Student: One glutamate in a target loop sits among several side chains from the nanobody's CDR3. What are the two proteins?

The target, a bacterial heavy-metal-associated domain-containing protein: MKENNISRYAEKKENALMETVVLKVSGMETEKDPKKVRRAAKQFEGVSKVTVNQETGEVEVGFEPPATLNVIKLAIEEEGFTVSE

The starting nanobody: QVQLQESGGGLVQAGGSLRLSCAAAGRTSGIKEVGWFRQAPGKEREFVGTMILKLGLTYYADSVKGRFIISRDNAKNTVYLQMNSLKPEDTAVYYCAADEIIRLTSERFRYWGQGTQVTVSS

The two are predicted to dock like this:
């Protein structure tokens, strides 16, 4: 039996550098395009969550260093989509 | 399942130039990034520079900016580190590293070469 309250300690882990941003992405015309966008964004160390709404073009990205918003945008654009702020 | 081999190290005088190569073999099609690191005796390994292969985007440590250039041969599985205007403080073992995840400045690369010695004499 472990002496310490390890589960309580793990719940206190801090994500001080985590950012969440919503990008406006256009060009998602096929039903497979949201997966391409998710894959492009998740290739970077530090990206933890990508949620795509194909109807609105909104793409929510959770990330922390070393990932940056700029490299994530560039990767999505490389797949043929347009990213606006 | 990826093997990396550095080459091109050696002894060079301060102010000189040297080009390192990082050749990749094995299942290389998933590799997205190749980075260069170095470790001098008694010091921690430090980031030198990296290239995101598909984007052609490069990042460099401040201590080497403007002197070191990362390039690749698109027809080959080889990435180069051109080192110009070398200084005695550039003396180190140089390692290339590669990954299927883009690590940027992080040292969490999955694959590492064995290292090649660069010695810069004053």
């Amino acid at each position: 039996m472990k002496e310490n309250n390890i589960s309580r300690y793990a719940e206190k882990k801090e994500n001080a550098l985590m950012e969440t941003v919503v990008l406006k992405v256009s060009g998602m015309e096929t039903e497979k395009d949201p997966k391409k966008v998710r894959r492009a964004a998740k290739q970077f160390e530090g990206v933890s969550k990508v949620t795509v709404n194909q109807e609105t073009g909104e793409v929510e990205v959770g990330f922390e260093p070393p990932a940056t918003l700029n490299v994530i945008k560039l990767a999505i654009e490389e797949e043929g989509f347009t990213v606006s702020e | 399942q990826v093997q990396l081999q550095e080459s091109g190290g050696g002894l060079v005088q301060a102010g000189g130039s040297l080009r390192l190569s990082c050749a990749a073999a094995g299942r290389t099609s998933g590799i997205k990034e190749v980075g260069w690191f170095r470790q001098a005796p008694g010091k921690e390994r430090e980031f030198v520079g990296t290239m995101i292969l598909k984007l052609g985007l490069t990042y460099y440590a401040d201590s080497v900016k403007g002197r070191f250039i990362i390039s690749r041969d698109n027809a080959k599985n080889t990435v180069y580190l051109q080192m110009n205007s070398l200084k005695p403080e550039d003396t180190a073992v140089y390692y290339c590293a590669a990954d299927e995840i883009i690590r940027l400045t992080s040292e969490r690369f999955r694959y590492w070469g064995q290292g090649t010695q660069v010695t810069v004499s004053s």

Tutor: That glutamate is E45, numbering each chain sequentially. Binder R103 and R108 form salt bridges with it, and S106 a hydrogen bond. Nearby, binder I102 lies against target Q43 and F44, while CDR2 reaches target E78 and E79. All structures here are computed, as is every verdict on whether binding rises, falls or holds.

Student: What does R108K do in CDR3?

Tutor: It is superior by the score and becomes the baseline. Lysine keeps arginine's salt bridge to target E45. Its smaller charged group may fit more easily, but the contacts do not explain the gain.

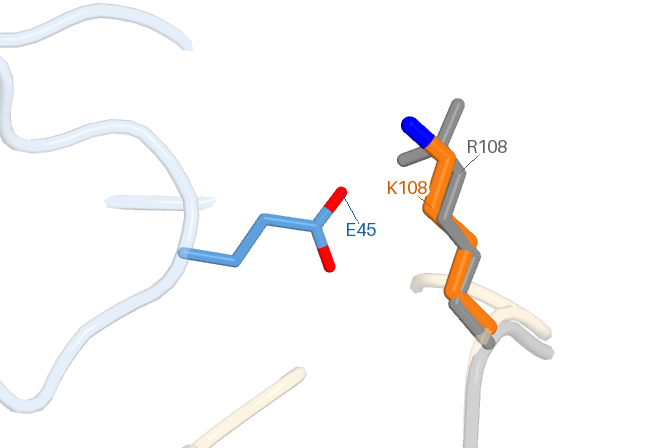
R108K beside target E45, with the old side chain gray, the new one orange and target residues blue. Here and below, any dashes link polar atoms that lie close in one sampled model; only those that persist from model to model count as bonds in the text.

Student: How about Y59F in CDR2 with L104I in CDR3?

Tutor: The score rates this variant superior, so both substitutions carry forward. Binder position 59 still rests on target V71, and 104 on target P66. Dropping a hydroxyl and shifting a branch could suit these nonpolar partners, though neither substitution can be credited alone.

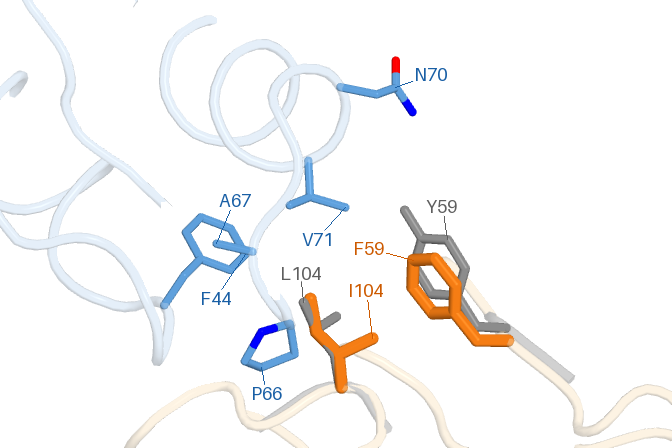
Y59F and L104I with target F44, P66, A67, N70 and V71.

Student: And T105S in CDR3?

Tutor: It is about level by the score, and the baseline stays. Threonine only grazes target P66, and serine has no lasting contact, so the missing methyl probably contributes little.

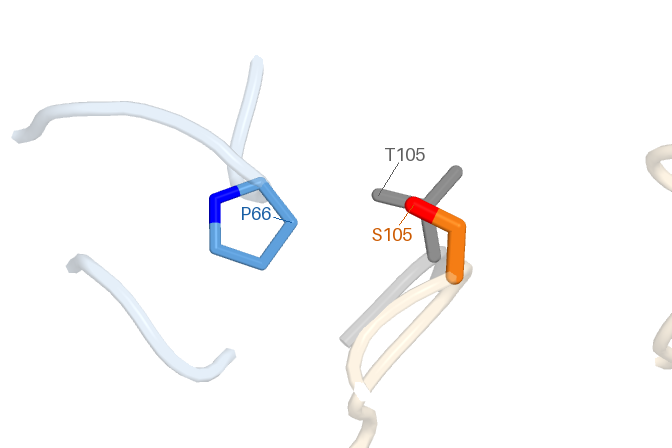
T105S near target P66.

Student: What happens with I102Q?

Tutor: That variant is far inferior by the score and is dropped. Isoleucine packs against target Q43 and F44 while its backbone hydrogen-bonds to the backbones of Q43 and E45. With glutamine, no reliable binding arrangement emerges. A snug hydrophobic side chain may be what holds that backbone pairing in place.

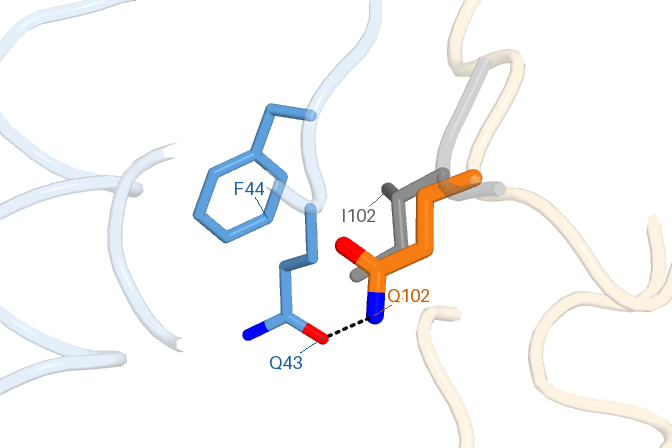
I102Q with target Q43 and F44.

Student: Suppose I102V is paired with L55T in CDR2?

Tutor: By the score, the pair falls far below the baseline, which stands. Binder L55 normally leans on target L74 and E78, and I102 on Q43 and F44; the variant cannot be placed with confidence. Both substitutions remove nonpolar surface, so either could be responsible.

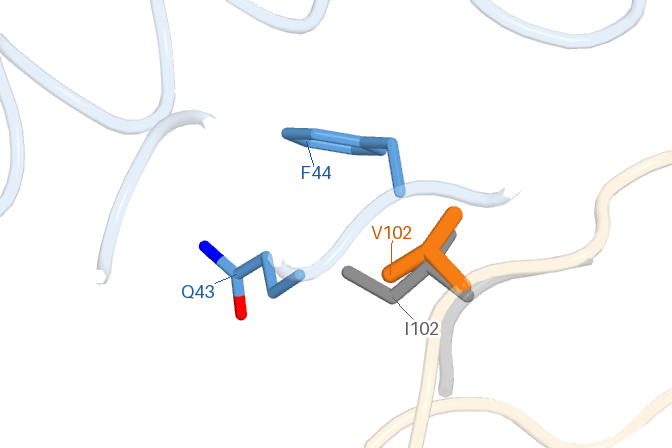
I102V with target Q43 and F44, the variant laid onto the earlier design's pose.

Student: What about R103H and S106K together?

Tutor: They are far inferior by the score, and neither is kept. At target E45, binder position 103 trades packing and a salt bridge for a hydrogen bond, while 106 trades its hydrogen bond for a salt bridge. K106 also meets target P66, and binder L57 gains contact with target L74. These additions evidently fail to compensate, perhaps because the geometry around E45 matters.

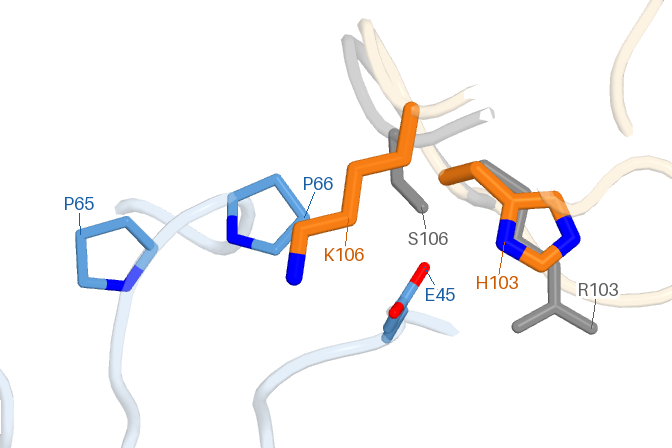
R103H and S106K with target E45, P65 and P66.

Student: How does R103K fare?

Tutor: The score finds it far inferior, so arginine stays. Lysine still packs against target E45 and forms the salt bridge, but binder S106 and K108 both lose their bonds to that glutamate. Arginine's broad, flat guanidinium group may position E45 for its other partners.

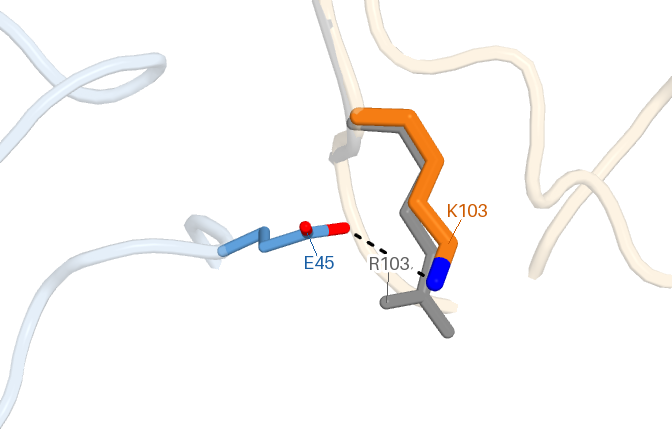
R103K beside target E45.

Student: And I104P?

Tutor: Far inferior by the score, it is discarded. Isoleucine sits against target P66, whereas the proline variant has no dependable pose. Proline restricts the backbone and lacks an amide hydrogen, so it could distort CDR3 between two partners of E45.

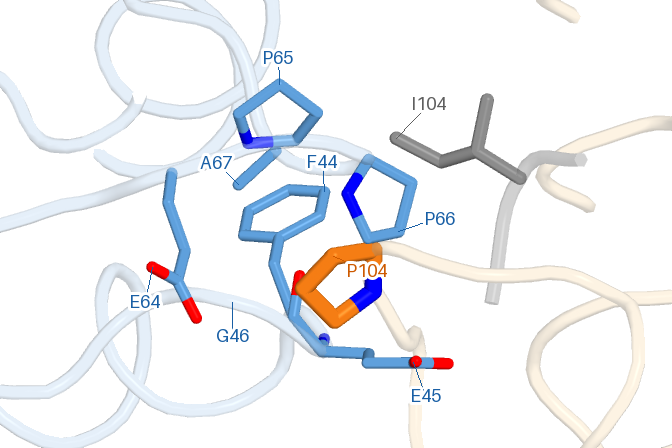
I104P with target F44, E45, P66 and neighbors, the variant laid onto the earlier design's pose.

Student: What does K108I give?

Tutor: A variant far inferior by the score, leaving the baseline unchanged. Isoleucine cannot make lysine's salt bridge to target E45, and the docking becomes uncertain. Since arginine and lysine both form that bridge, positive charge seems to be the requirement.

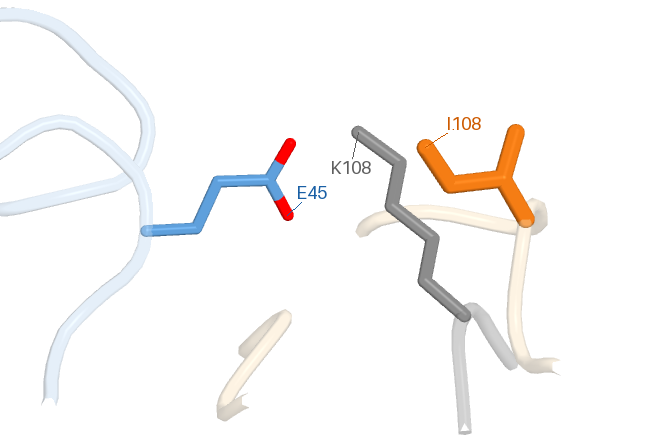
K108I beside target E45.

Student: Take K32N in CDR1 with S106R. How do they compare?

Tutor: By the score they are far inferior, and both are set aside. In the baseline, K32 packs on target Q43 and S106 hydrogen-bonds to target E45; the variant yields no trustworthy arrangement. Asparagine may be too short, or arginine too bulky, and the pair cannot tell us which.

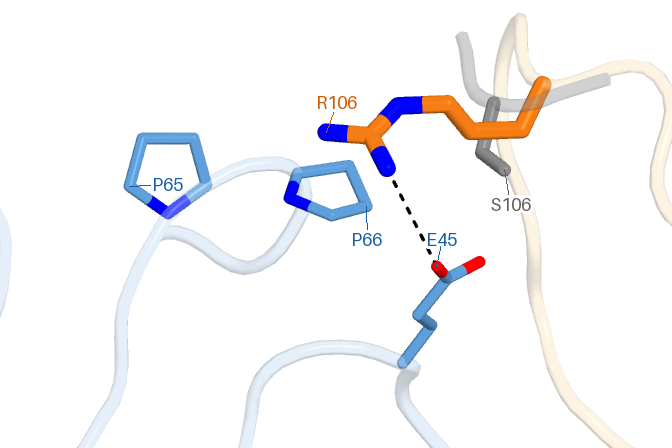
S106R with target E45, P65 and P66.

Student: What of I104L with T105D?

Tutor: The score puts them roughly even with the baseline, which is retained. Leucine covers target P66 as isoleucine does, and aspartate, like threonine, merely brushes it. Binder L55 loses contact with target L74, at little apparent net cost.

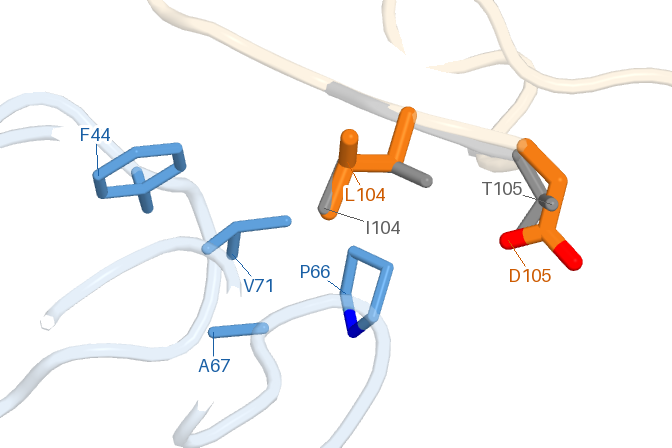
I104L and T105D with target F44, P66, A67 and V71.

Student: And two lysines, I102K and I104K?

Tutor: That combination is far inferior by the score and goes no further. The isoleucines lie on target Q43, F44 and P66, but the lysine variant has no convincing placement. Burying charge against this largely nonpolar surface is probably costly, though the blame cannot be divided.

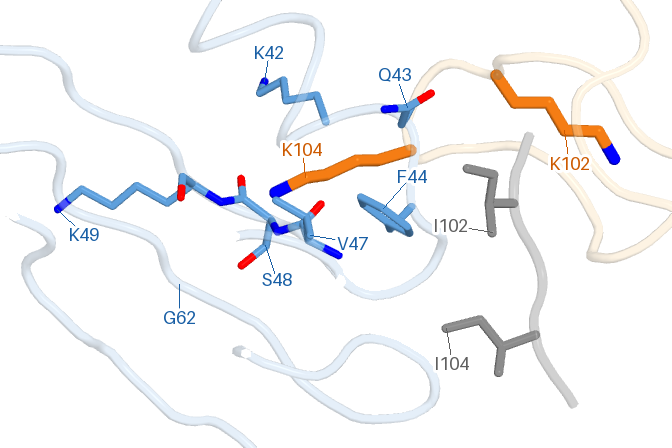
I102K and I104K with target K42, Q43, F44 and neighbors, the variant laid onto the earlier design's pose.

Student: What if I104L comes with K108G?

Tutor: The result is far inferior by the score, so the baseline holds. The baseline's contacts with target P66 and E45 give way to an uncertain pose. Leucine at 104 is tolerated in other designs, so suspicion falls on glycine, which cannot supply the salt bridge.

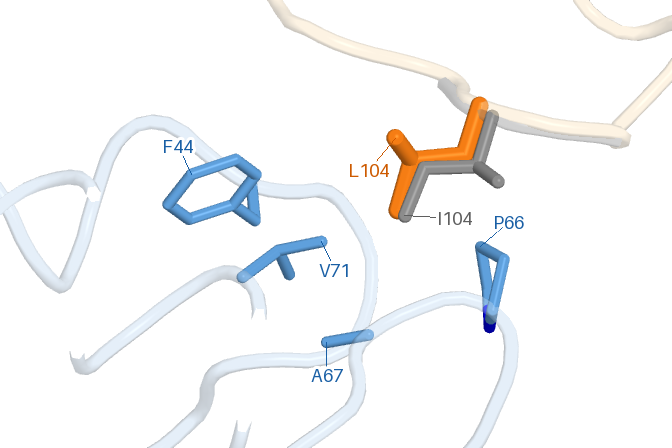
I104L with target F44, P66, A67 and V71.

Student: How does E33D do in CDR1?

Tutor: It proves superior by the score and joins the baseline. Neither glutamate nor aspartate touches the target consistently, so contacts offer no explanation. The shorter side chain might influence the loop's shape.

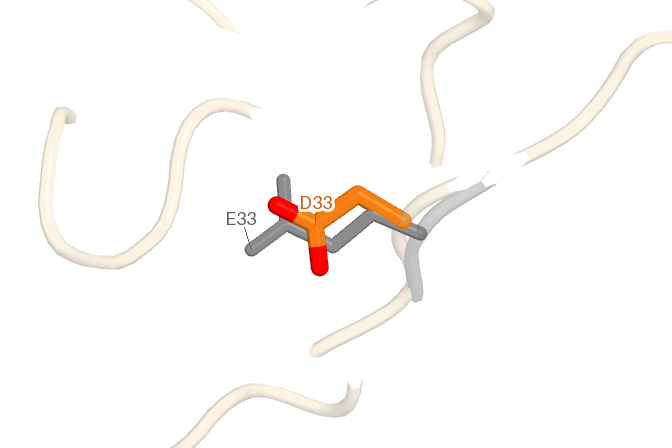
E33D, the old binder laid onto the new pose, with no target residue close enough to draw.

Student: And S106D?

Tutor: The score ranks it far inferior, and serine remains. Serine hydrogen-bonds to target E45, while the aspartate variant finds no reliable pose, plausibly because two negative charges repel. The variants containing lysine or arginine here also fare badly, consistent with a need for a small, neutral donor.

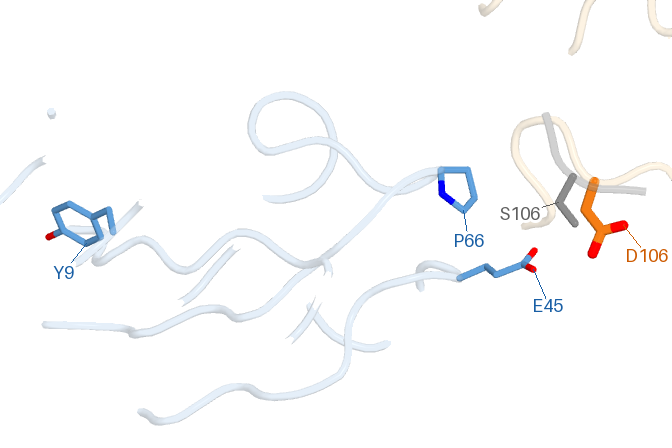
S106D with target Y9, E45 and P66.

Student: What about T105S with E107L in CDR3?

Tutor: This variant is superior by the score, and both substitutions are kept. Binder position 105 skims target P66 before and after, and 107 has no stable contact either way. T105S alone changes little on an earlier baseline, which hints at E107L. Removing a negative charge from the loop that faces E45 could help, but that is inference.

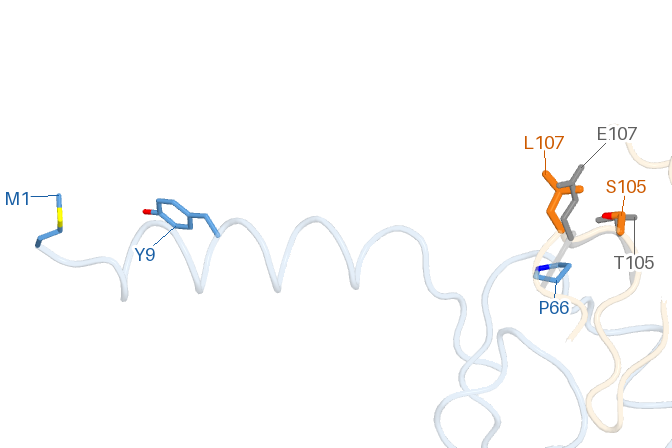
T105S and E107L with target M1, Y9 and P66.

Student: Which design is best overall?

Tutor: The one carrying E33D, Y59F, L104I, T105S, E107L and R108K. It is far superior to the start by the score, with a confidently predicted interface.

Its sequence: QVQLQESGGGLVQAGGSLRLSCAAAGRTSGIKDVGWFRQAPGKEREFVGTMILKLGLTFYADSVKGRFIISRDNAKNTVYLQMNSLKPEDTAVYYCAADEIIRISSLKFRYWGQGTQVTVSS

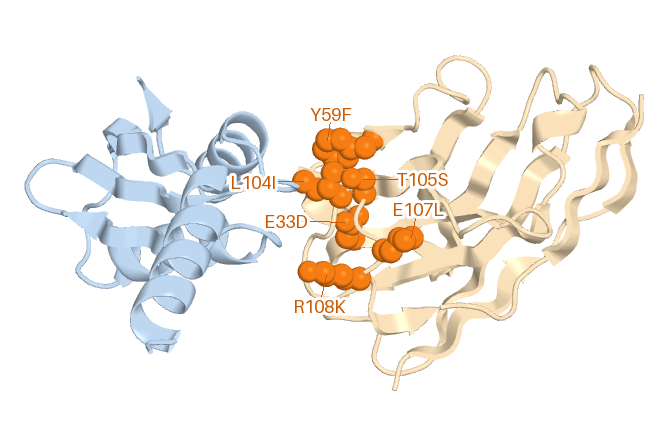
The final complex, target pale blue and binder pale orange, with side chains that differ from the start as orange spheres.

Student: So what does this target want from a binder?

Tutor: The predictions favor surrounding target E45 with arginine at binder position 103, serine at 106 and a positive residue, preferably lysine, at 108, with I101 packed alongside. They favor isoleucine at 102 against target Q43 and F44, and isoleucine or leucine at 104 against P66.

Outside CDR3, the best model sets binder F59 on target V71, L55 on L74 and E78, and K32 on Q43, with K54 salt-bridged to E79, though none of these is varied alone. Position 105 appears tolerant, and changes without direct contacts, as at 33, can improve predicted binding.

The predictions argue against polar or charged side chains at 102, proline at 104, charge at 106, an uncharged residue at 108, and even lysine in place of arginine at 103.